Biochemist: The antibody Fv we are looking at covers a largely helical surface of ClpS, the bacterial ATP-dependent Clp protease adapter protein.

The target sequence is: MTQTRQTRVPFTAGISAGPQTTYRPLETEEASEQAVSDEPPMYRVLLLNDDFTPMDFVVQILMQLFGMTFDQANAVMLEVHHYGRGVCGEFTREIAETRVSQVNQIAREHEYPLMCVMERAD

The starting heavy-chain and light-chain variable domains are: VH: EVQLVQSGAEVKKPGSSVKVSCKASGGTFSASFFSWVRQAPGQGLEWMGVILVIAGNTDYAQKFQGRVTITADESTSTAYMELSSLRSEDTAVYYCARLRIYGISLVLLYWGQGTLVTVSS VL: NFMLTQPHSVSESPGKTVTISCTRSSGSIRDSYVQWYQQRPGSAPTTVIYRNDERFSGVPDRFSGSIDSSSNSASLTISGLKTEDEADYYCQSYDDRKGYHVFGGGTKLTVL

Computed backbone of the complex, before any changes:
């Protein structure tokens, strides 16, 4: 049976936690306490499709950096593939900038042209 | 060219802690995964845990949960593994390894030279 | 969780071919890539095969890897055996559900 006690994000930015992760995974979902004072503008983080980045690489990135389950990450990967772009999440400016930078750096380390970008969510 | 150079051998008493370093060169340190793997004398390889440097995320094998801490320092391009509450059974060579993503897998490709940690009274 | 089982030892004469098996206990061998590492006495492991069948940089053509769904196993094949091939060999795979790396128990290759 498929288990869902995955670390949802052990590397969640991650919150899951891995099988049994340190407390570091909690940092990802808690960023909101700094960002949500009154009416912070929100930004949508997106992945853009290309012909060279493997689909499974995108899934792994989404799981590692956005704390997604496999099913969630796979759905976003298919969205990227089918519609040319897929939404990874919505964050305050500083967090979105961090996630964009993290994705792009990992992609370049693996020599893939995958592009992560951000846009104002409205 | 990827290279991993580890700190020197250590002799420790039971109940103490050890912190082994792994200095990386080549590639982009922050965008990398590093794992620690140990090998007791005459035994096989045993995975201990992994860190994704840029996010600071870690994951540990259940056997070591609560005793192992893996960290990284981007300013020195160095990964660390600290193992606490040492026992004689922790006598082993400790290796760092640099990983890449291939499909859904994290793959250990480059290995450090190893650090012998001896735990004895 | 799954285990990877290897024979404890294998031996063969120089010039011949040896195959080292690595059997996965649960789930499919195709679920994650299999790696092979060589460890000579007193040395760190080095990567021989990754992604089931790709040779790592500097590894001679006589090393090859394969997987077989019907036996749920991976194999490392070394042809034209040389005495310098005498080493311990480990298979390894990744459990994507738990985020664990799983190593086989290792196989000591003796070249007679």
């Amino acid at each position: 049976m498929t288990q869902t006690r995955q670390t949802r994000v052990p590397f969640t930015a991650g919150i899951s936690a891995g099988p049994q992760t340190t407390y570091r995974p909690l940092e990802t979902e808690e960023a909101s306490e700094q960002a949500v004072s009154d009416e912070p503008p929100m930004y949508r983080v997106l992945l853009l499709n290309d012909d060279f980045t493997p689909m499974d690489f995108v899934v792994q990135i989404l799981m590692q950096l956005f704390g997604m389950t496999f099913d969630q990450a796979n759905a976003v990967m298919l969205e990227v593939h089918h519609y040319g772009r897929g939404v990874c999440g919505e964050f305050t400016r500083e967090i979105a900038e961090t996630r964009v930078s993290q994705v792009n750096q990992i992609a370049r380390e693996h020599e893939y042209p995958l592009m992560c970008v951000m846009e104002r969510a409205d | 060219e990827v290279q991993l150079v580890q700190s020197g051998a250590e002799v420790k008493k039971p109940g103490s802690s050890v912190k082994v370093s792994c200095k990386a060169s080549g590639g982009t340190f922050s965008a990398s995964f590093f794992s620690w793997v140990r090998q007791a004398p005459g035994q096989g390889l045993e995975w201990m845990g992994v860190i994704l440097v840029i996010a600071g995320n870690t994951d540990y094998a259940q056997k070591f949960q609560g005793r192992v801490t893996i960290t990284a320092d981007e300013s020195t391009s160095t990964a660390y593994m600290e193992l606490s509450s040492l026992r004689s059974e922790d006598t082993a060579v400790y290796y760092c390894a640099r990983l890449r993503i291939y499909g859904i897998s994290l793959v250990l490709l480059y290995w450090g030279q190893g650090t012998l940690v001896t735990v004895s009274s | 969780n799954f285990m990877l089982t290897q024979p404890h030892s294998v031996s063969e004469s120089p010039g011949k071919t040896v195959t080292i098996s690595c059997t996965r206990s649960s789930g499919s061998i195709r679920d994650s890539y299999v790696q092979w590492y060589q460890q000579r006495p007193g040395s760190a492991p080095t990567t021989v095969i990754y992604r089931n069948d790709e040779r790592f940089s500097g590894v001679p053509d006589r090393f090859s890897g394969s997987i077989d769904s019907s036996s749920n196993s991976a194999s490392l094949t070394i042809s034209g055996l040389k005495t310098e091939d005498e080493a311990d060999y480990y298979c390894q795979s990744y459990d994507d559900r738990k985020g664990y790396h799983v190593f086989g128990g290792g196989t000591k290759l003796t070249v007679l």

What does that surface offer?

Structural biologist: It mixes nonpolar target residues, such as F57, V59, L65, F70 and I106, with polar ones, such as Q60, Q64, Q105, E109 and H110. Numbering runs sequentially along each chain shown. All the complexes are computed models, so every outcome is a prediction rather than a measurement.

Biochemist: Taking the best design so far as the parent sequence each time, what happens with heavy-chain A to Y at position 31?

Structural biologist: The mutant ranks lower. In CDR-H1, A31 rests against target Q105, I106 and E109. The tyrosine version has no reliable placement, so I can only infer that the ring is too bulky for that spot.

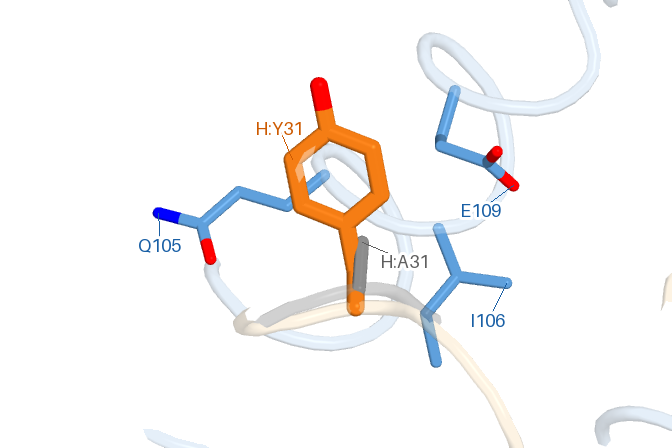
Heavy-chain A to Y at position 31, with the old side chain in gray, the new one in orange, and target Q105, I106 and E109 in blue. Each close-up shows one of several predicted models, with close polar atoms joined by dashes; the discussion ignores those that don't recur across predictions.

Biochemist: And heavy-chain I to L at position 104?

Structural biologist: That ranks higher and becomes the parent sequence. Both versions of this CDR-H3 residue contact target V59 and F70 and make a backbone hydrogen bond to target Q60. With leucine, the binder shifts and the residue also reaches target D56. Branching farther from the backbone may suit this patch better.

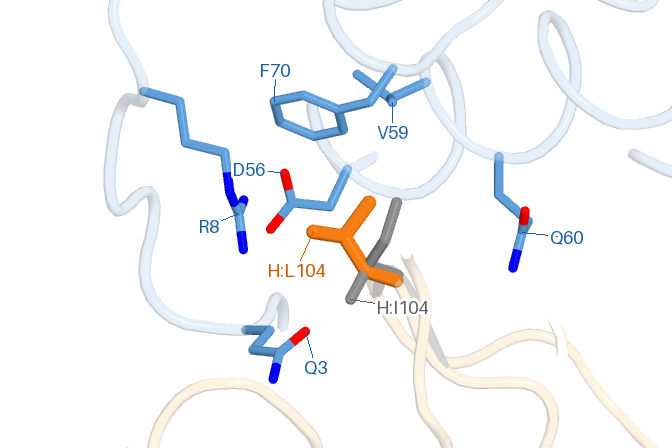
Heavy-chain I to L at position 104 near target D56, V59, Q60 and F70, with the old binder overlaid on the new pose.

Biochemist: What about heavy-chain F to I at position 33 with light-chain R to K at position 97?

Structural biologist: Together they rank far lower. In the parent sequence, heavy-chain F33 lies against target Q64, and light-chain R97 against target F70. Both mutations remove a flat group that may help packing, but the mutant's arrangement is uncertain and their effects cannot be separated.

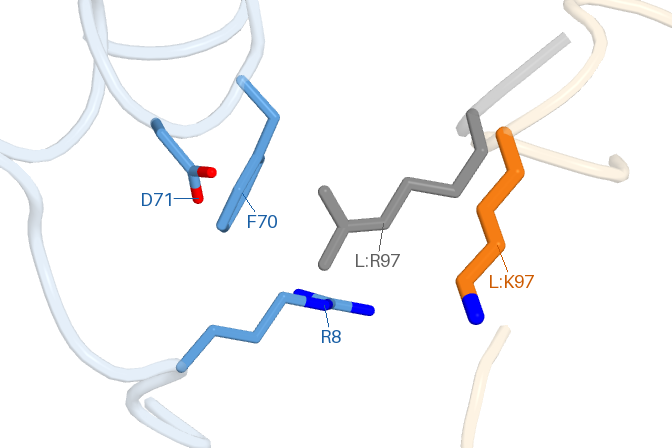
Light-chain R to K at position 97, overlaid on the earlier pose, near target R8, F70 and D71.

Biochemist: How does heavy-chain L to S at position 52 fare alongside light-chain Y to Q at position 94?

Structural biologist: It ranks lower. Heavy-chain L52, in CDR-H2, meets target L65 and I106, while light-chain Y94 only grazes target Q60 and Q64. Serine would plausibly cover the nonpolar pair poorly, though no dependable complex emerges and either mutation could be responsible.

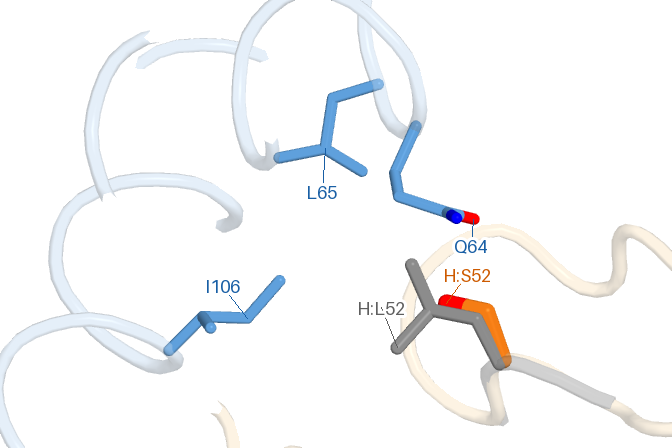
Heavy-chain L to S at position 52, overlaid on the earlier pose, beside target Q64, L65 and I106.

Biochemist: Suppose we combine heavy-chain R to G at position 100 and S to A at position 105?

Structural biologist: The pair ranks far lower. Within CDR-H3, R100 hydrogen-bonds to the backbone of target E109 and leans on target H110, whereas S105 just brushes target Q60. Glycine removes the arginine side chain and may loosen the loop. That remains a guess, with paired mutations and no trustworthy placement.

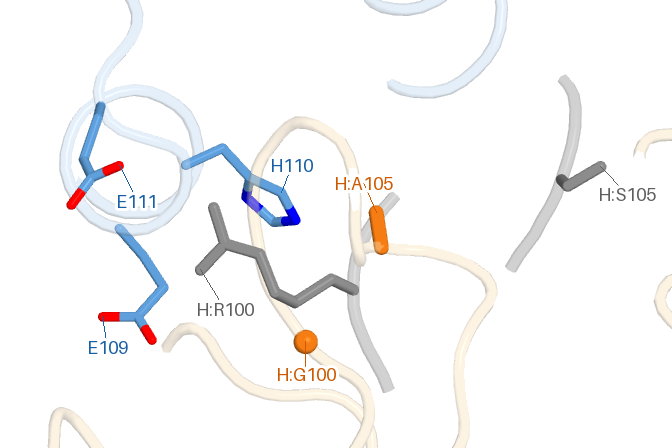
Heavy-chain R to G at position 100 and S to A at position 105, overlaid on the earlier pose, with target E109, H110 and E111.

Biochemist: What does heavy-chain L to V at position 52 do?

Structural biologist: It ranks far lower, so leucine stays. The model cannot place this mutant with confidence. Valine is still nonpolar but shorter, which suggests that spanning target L65 and I106 takes leucine's reach and shape as well as its hydrophobicity.

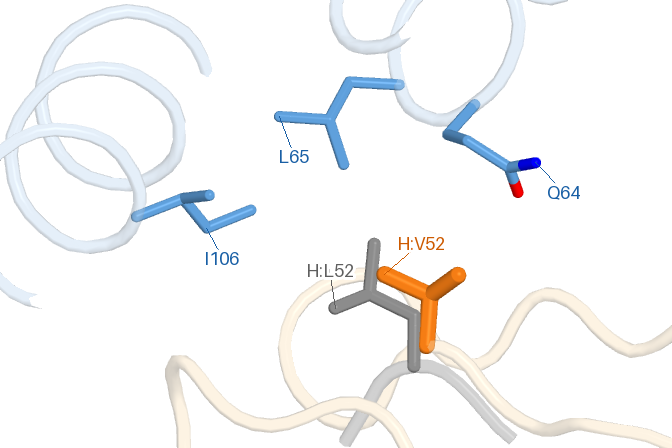
Heavy-chain L to V at position 52 beside target Q64, L65 and I106.

Biochemist: How about light-chain D to N at position 96 and G to N at position 99?

Structural biologist: This mutant ranks far higher, and both CDR-L3 mutations carry forward. Light-chain G99 has no consistent contact, but N99 hydrogen-bonds to target Q64 as the binder resettles. Position 96 stays peripheral, skimming target R8 and M63 before, and M63 and F70 after. Amides can both donate and accept hydrogen bonds, so pairing asparagine with glutamine is a plausible gain, although removing the aspartate's charge may also contribute.

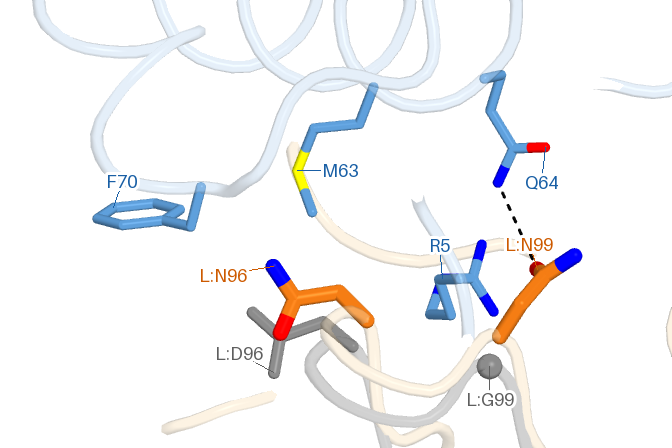
Light-chain D to N at position 96 and G to N at position 99 near target M63, Q64 and F70, with the old binder overlaid on the new pose.

Biochemist: What comes of heavy-chain F to T at position 33?

Structural biologist: The result ranks far lower than the parent sequence. The phenylalanine ring covers target Q64, while threonine finds no lasting contact. The binder also moves, and heavy-chain A31 loses its packing against target I106. The ring therefore seems to help seat CDR-H1.

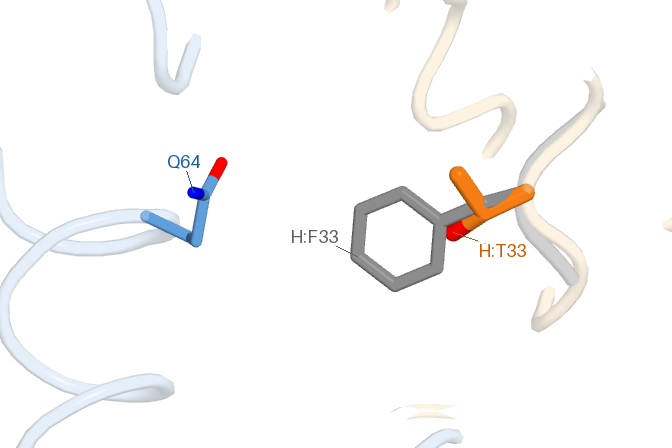
Heavy-chain F to T at position 33 with target Q64.

Biochemist: And heavy-chain N to V at position 57?

Structural biologist: It ranks about level, and the parent sequence is kept. In CDR-H2, N57 contacts target P10 and hydrogen-bonds to the backbone of target Q64. Valine, in a shifted pose, hardly reaches Q64. The contacts don't explain why those losses cost so little.

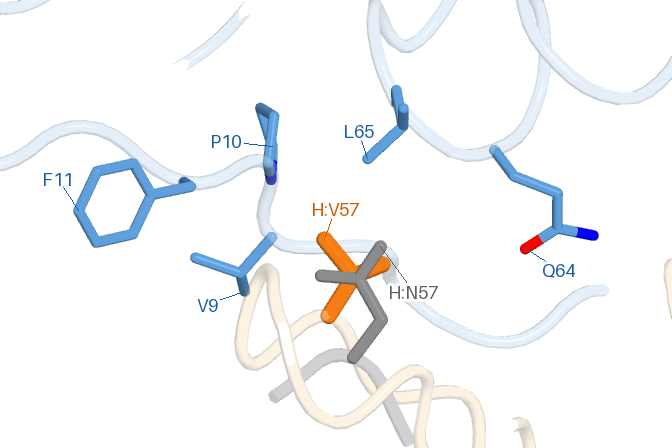
Heavy-chain N to V at position 57 near target P10, Q64 and L65.

Biochemist: Where does heavy-chain G to S at position 27 with R to Y at position 100 land?

Structural biologist: It ranks lower. Heavy-chain G27 grazes target E109, while S27 makes no regular contact. In the parent sequence, heavy-chain R100 now forms a salt bridge with E109 besides bonding to its backbone. Tyrosine still touches target H110 and both packs against and hydrogen-bonds to E109, but lacks the charge.

As the binder shifts, light-chain R97 gains a salt bridge to target D71, while heavy-chain T28 loses its backbone hydrogen bond to target E109 and heavy-chain S30 its bond to target Q105. The losses apparently outweigh the gains, though neither mutation is isolated.

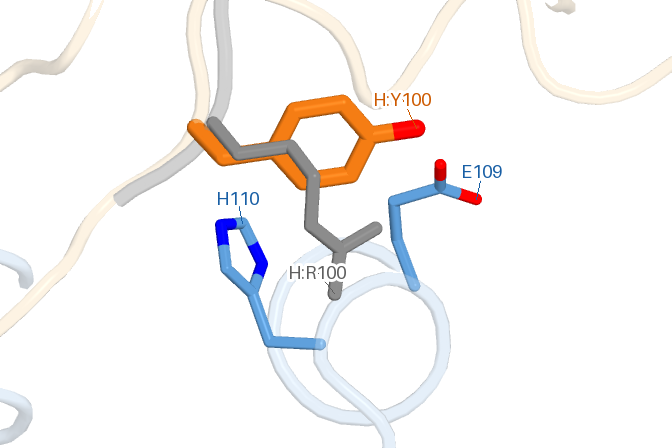
Heavy-chain R to Y at position 100 with target E109 and H110.

Biochemist: What about heavy-chain I to Y at position 101?

Structural biologist: That one ranks far lower. This CDR-H3 isoleucine nestles among target F57, Q60 and H110, with a backbone hydrogen bond to H110. Tyrosine may be too large for the space, but its modelled position is too uncertain to confirm that.

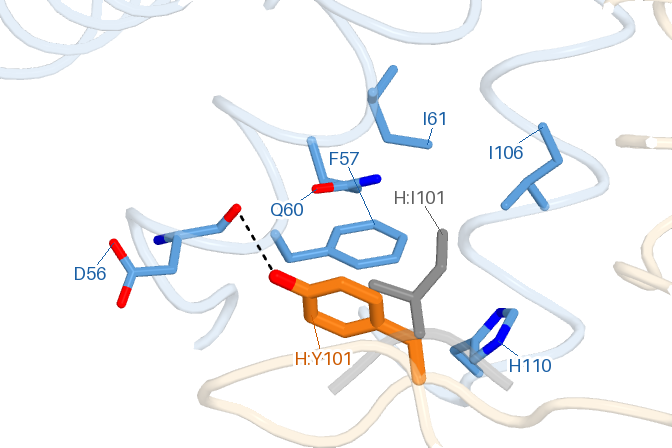
Heavy-chain I to Y at position 101 among target F57, Q60, I61 and H110.

Biochemist: And heavy-chain L to T at position 52 plus I to L at position 54?

Structural biologist: The combination ranks far lower. Threonine trades leucine's packing against target L65 and I106 for a hydrogen bond to target Q64. Position 54 keeps touching target Q102 and I106 and gains L65, but gives up Q105 and its backbone bond to Q102. In the altered pose, heavy-chain A31 leaves target E109, and heavy-chain N57 loses its bond to the target Q64 backbone. This fits a preference for leucine at 52, although position 54 may share the cost.

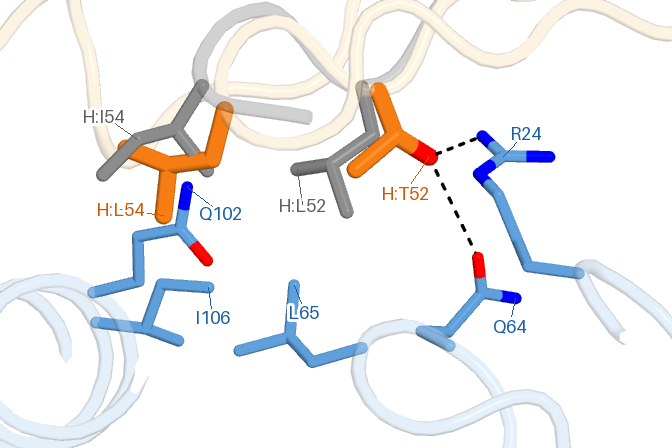
Heavy-chain L to T at position 52 and I to L at position 54 near target Q64, L65, Q102 and I106, with the old binder overlaid on the new pose.

Biochemist: How does heavy-chain T to N at position 28 do with light-chain N to Q at position 96?

Structural biologist: It ranks higher, so both join the parent sequence. Heavy-chain T28 bonds to target E109 through both backbone and side chain. Asparagine keeps the backbone bond and directs its side chain to target Q105, while the binder shifts and heavy-chain S30 loses its own bond to Q105. Light-chain 96 still only skims target M63 and F70. Linking Q105 and E109 through one residue may help, but the contacts don't clearly explain the gain or assign it to either mutation.

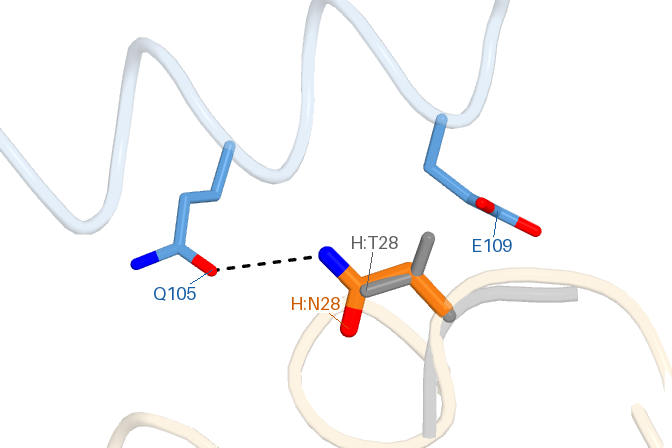
Heavy-chain T to N at position 28 with target Q105 and E109.

Biochemist: What happens with heavy-chain A to Y at position 55?

Structural biologist: The mutant ranks far lower. This CDR-H2 alanine lightly touches target L65 and Q102. Tyrosine packs against target L65 and R99, but neighbouring heavy-chain I54 loses contact with target I106. The added bulk seems to disturb more useful packing than it supplies.

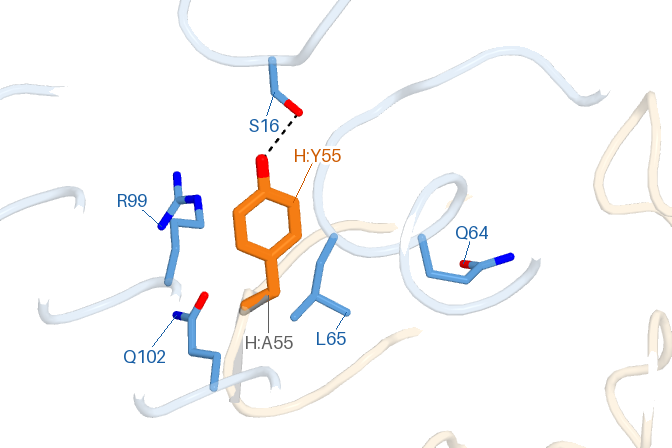
Heavy-chain A to Y at position 55 near target L65, R99 and Q102.

Biochemist: Which design is best overall?

Structural biologist: The current parent sequence, which ranks far higher than the start and has a confidently predicted interface. Relative to the start, it carries heavy-chain T to N at position 28 and I to L at position 104, plus light-chain D to Q at position 96 and G to N at position 99.

Its sequence is: VH: EVQLVQSGAEVKKPGSSVKVSCKASGGNFSASFFSWVRQAPGQGLEWMGVILVIAGNTDYAQKFQGRVTITADESTSTAYMELSSLRSEDTAVYYCARLRIYGLSLVLLYWGQGTLVTVSS VL: NFMLTQPHSVSESPGKTVTISCTRSSGSIRDSYVQWYQQRPGSAPTTVIYRNDERFSGVPDRFSGSIDSSSNSASLTISGLKTEDEADYYCQSYDQRKNYHVFGGGTKLTVL

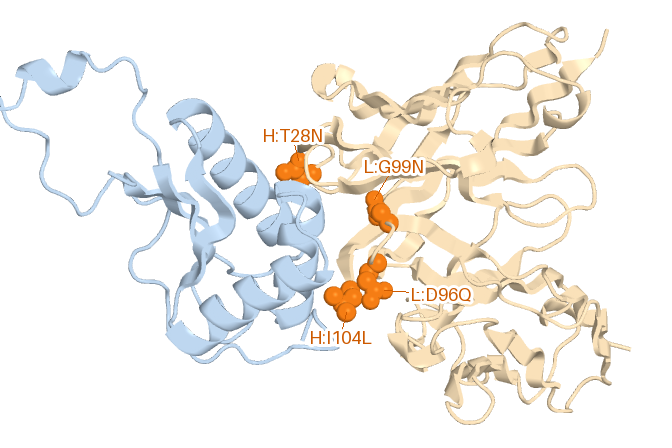
The whole final complex, with the target in pale blue, the binder in pale orange, and side chains that differ from the start as orange spheres.

Biochemist: So what does this target want from a binder?

Structural biologist: The predictions favor closely fitted nonpolar heavy-chain residues: L104 against target V59 and F70, I101 among target F57, Q60 and H110, L52 across target L65 and I106, and the F33 ring on target Q64. Around them, the favored design places positive heavy-chain R98 and R100 near target E109, and pairs amides, with light-chain N99 at target Q64 and heavy-chain N28 at target Q105. Those polar preferences are less certain, since R98 is never varied and the others change only in paired mutations.

The predictions argue against tyrosine at heavy-chain 31, 55 or 101, and against shrinking heavy-chain 33 or 52. They favor keeping 31 and 55 small, and adding contacts only where the neighbouring packing survives.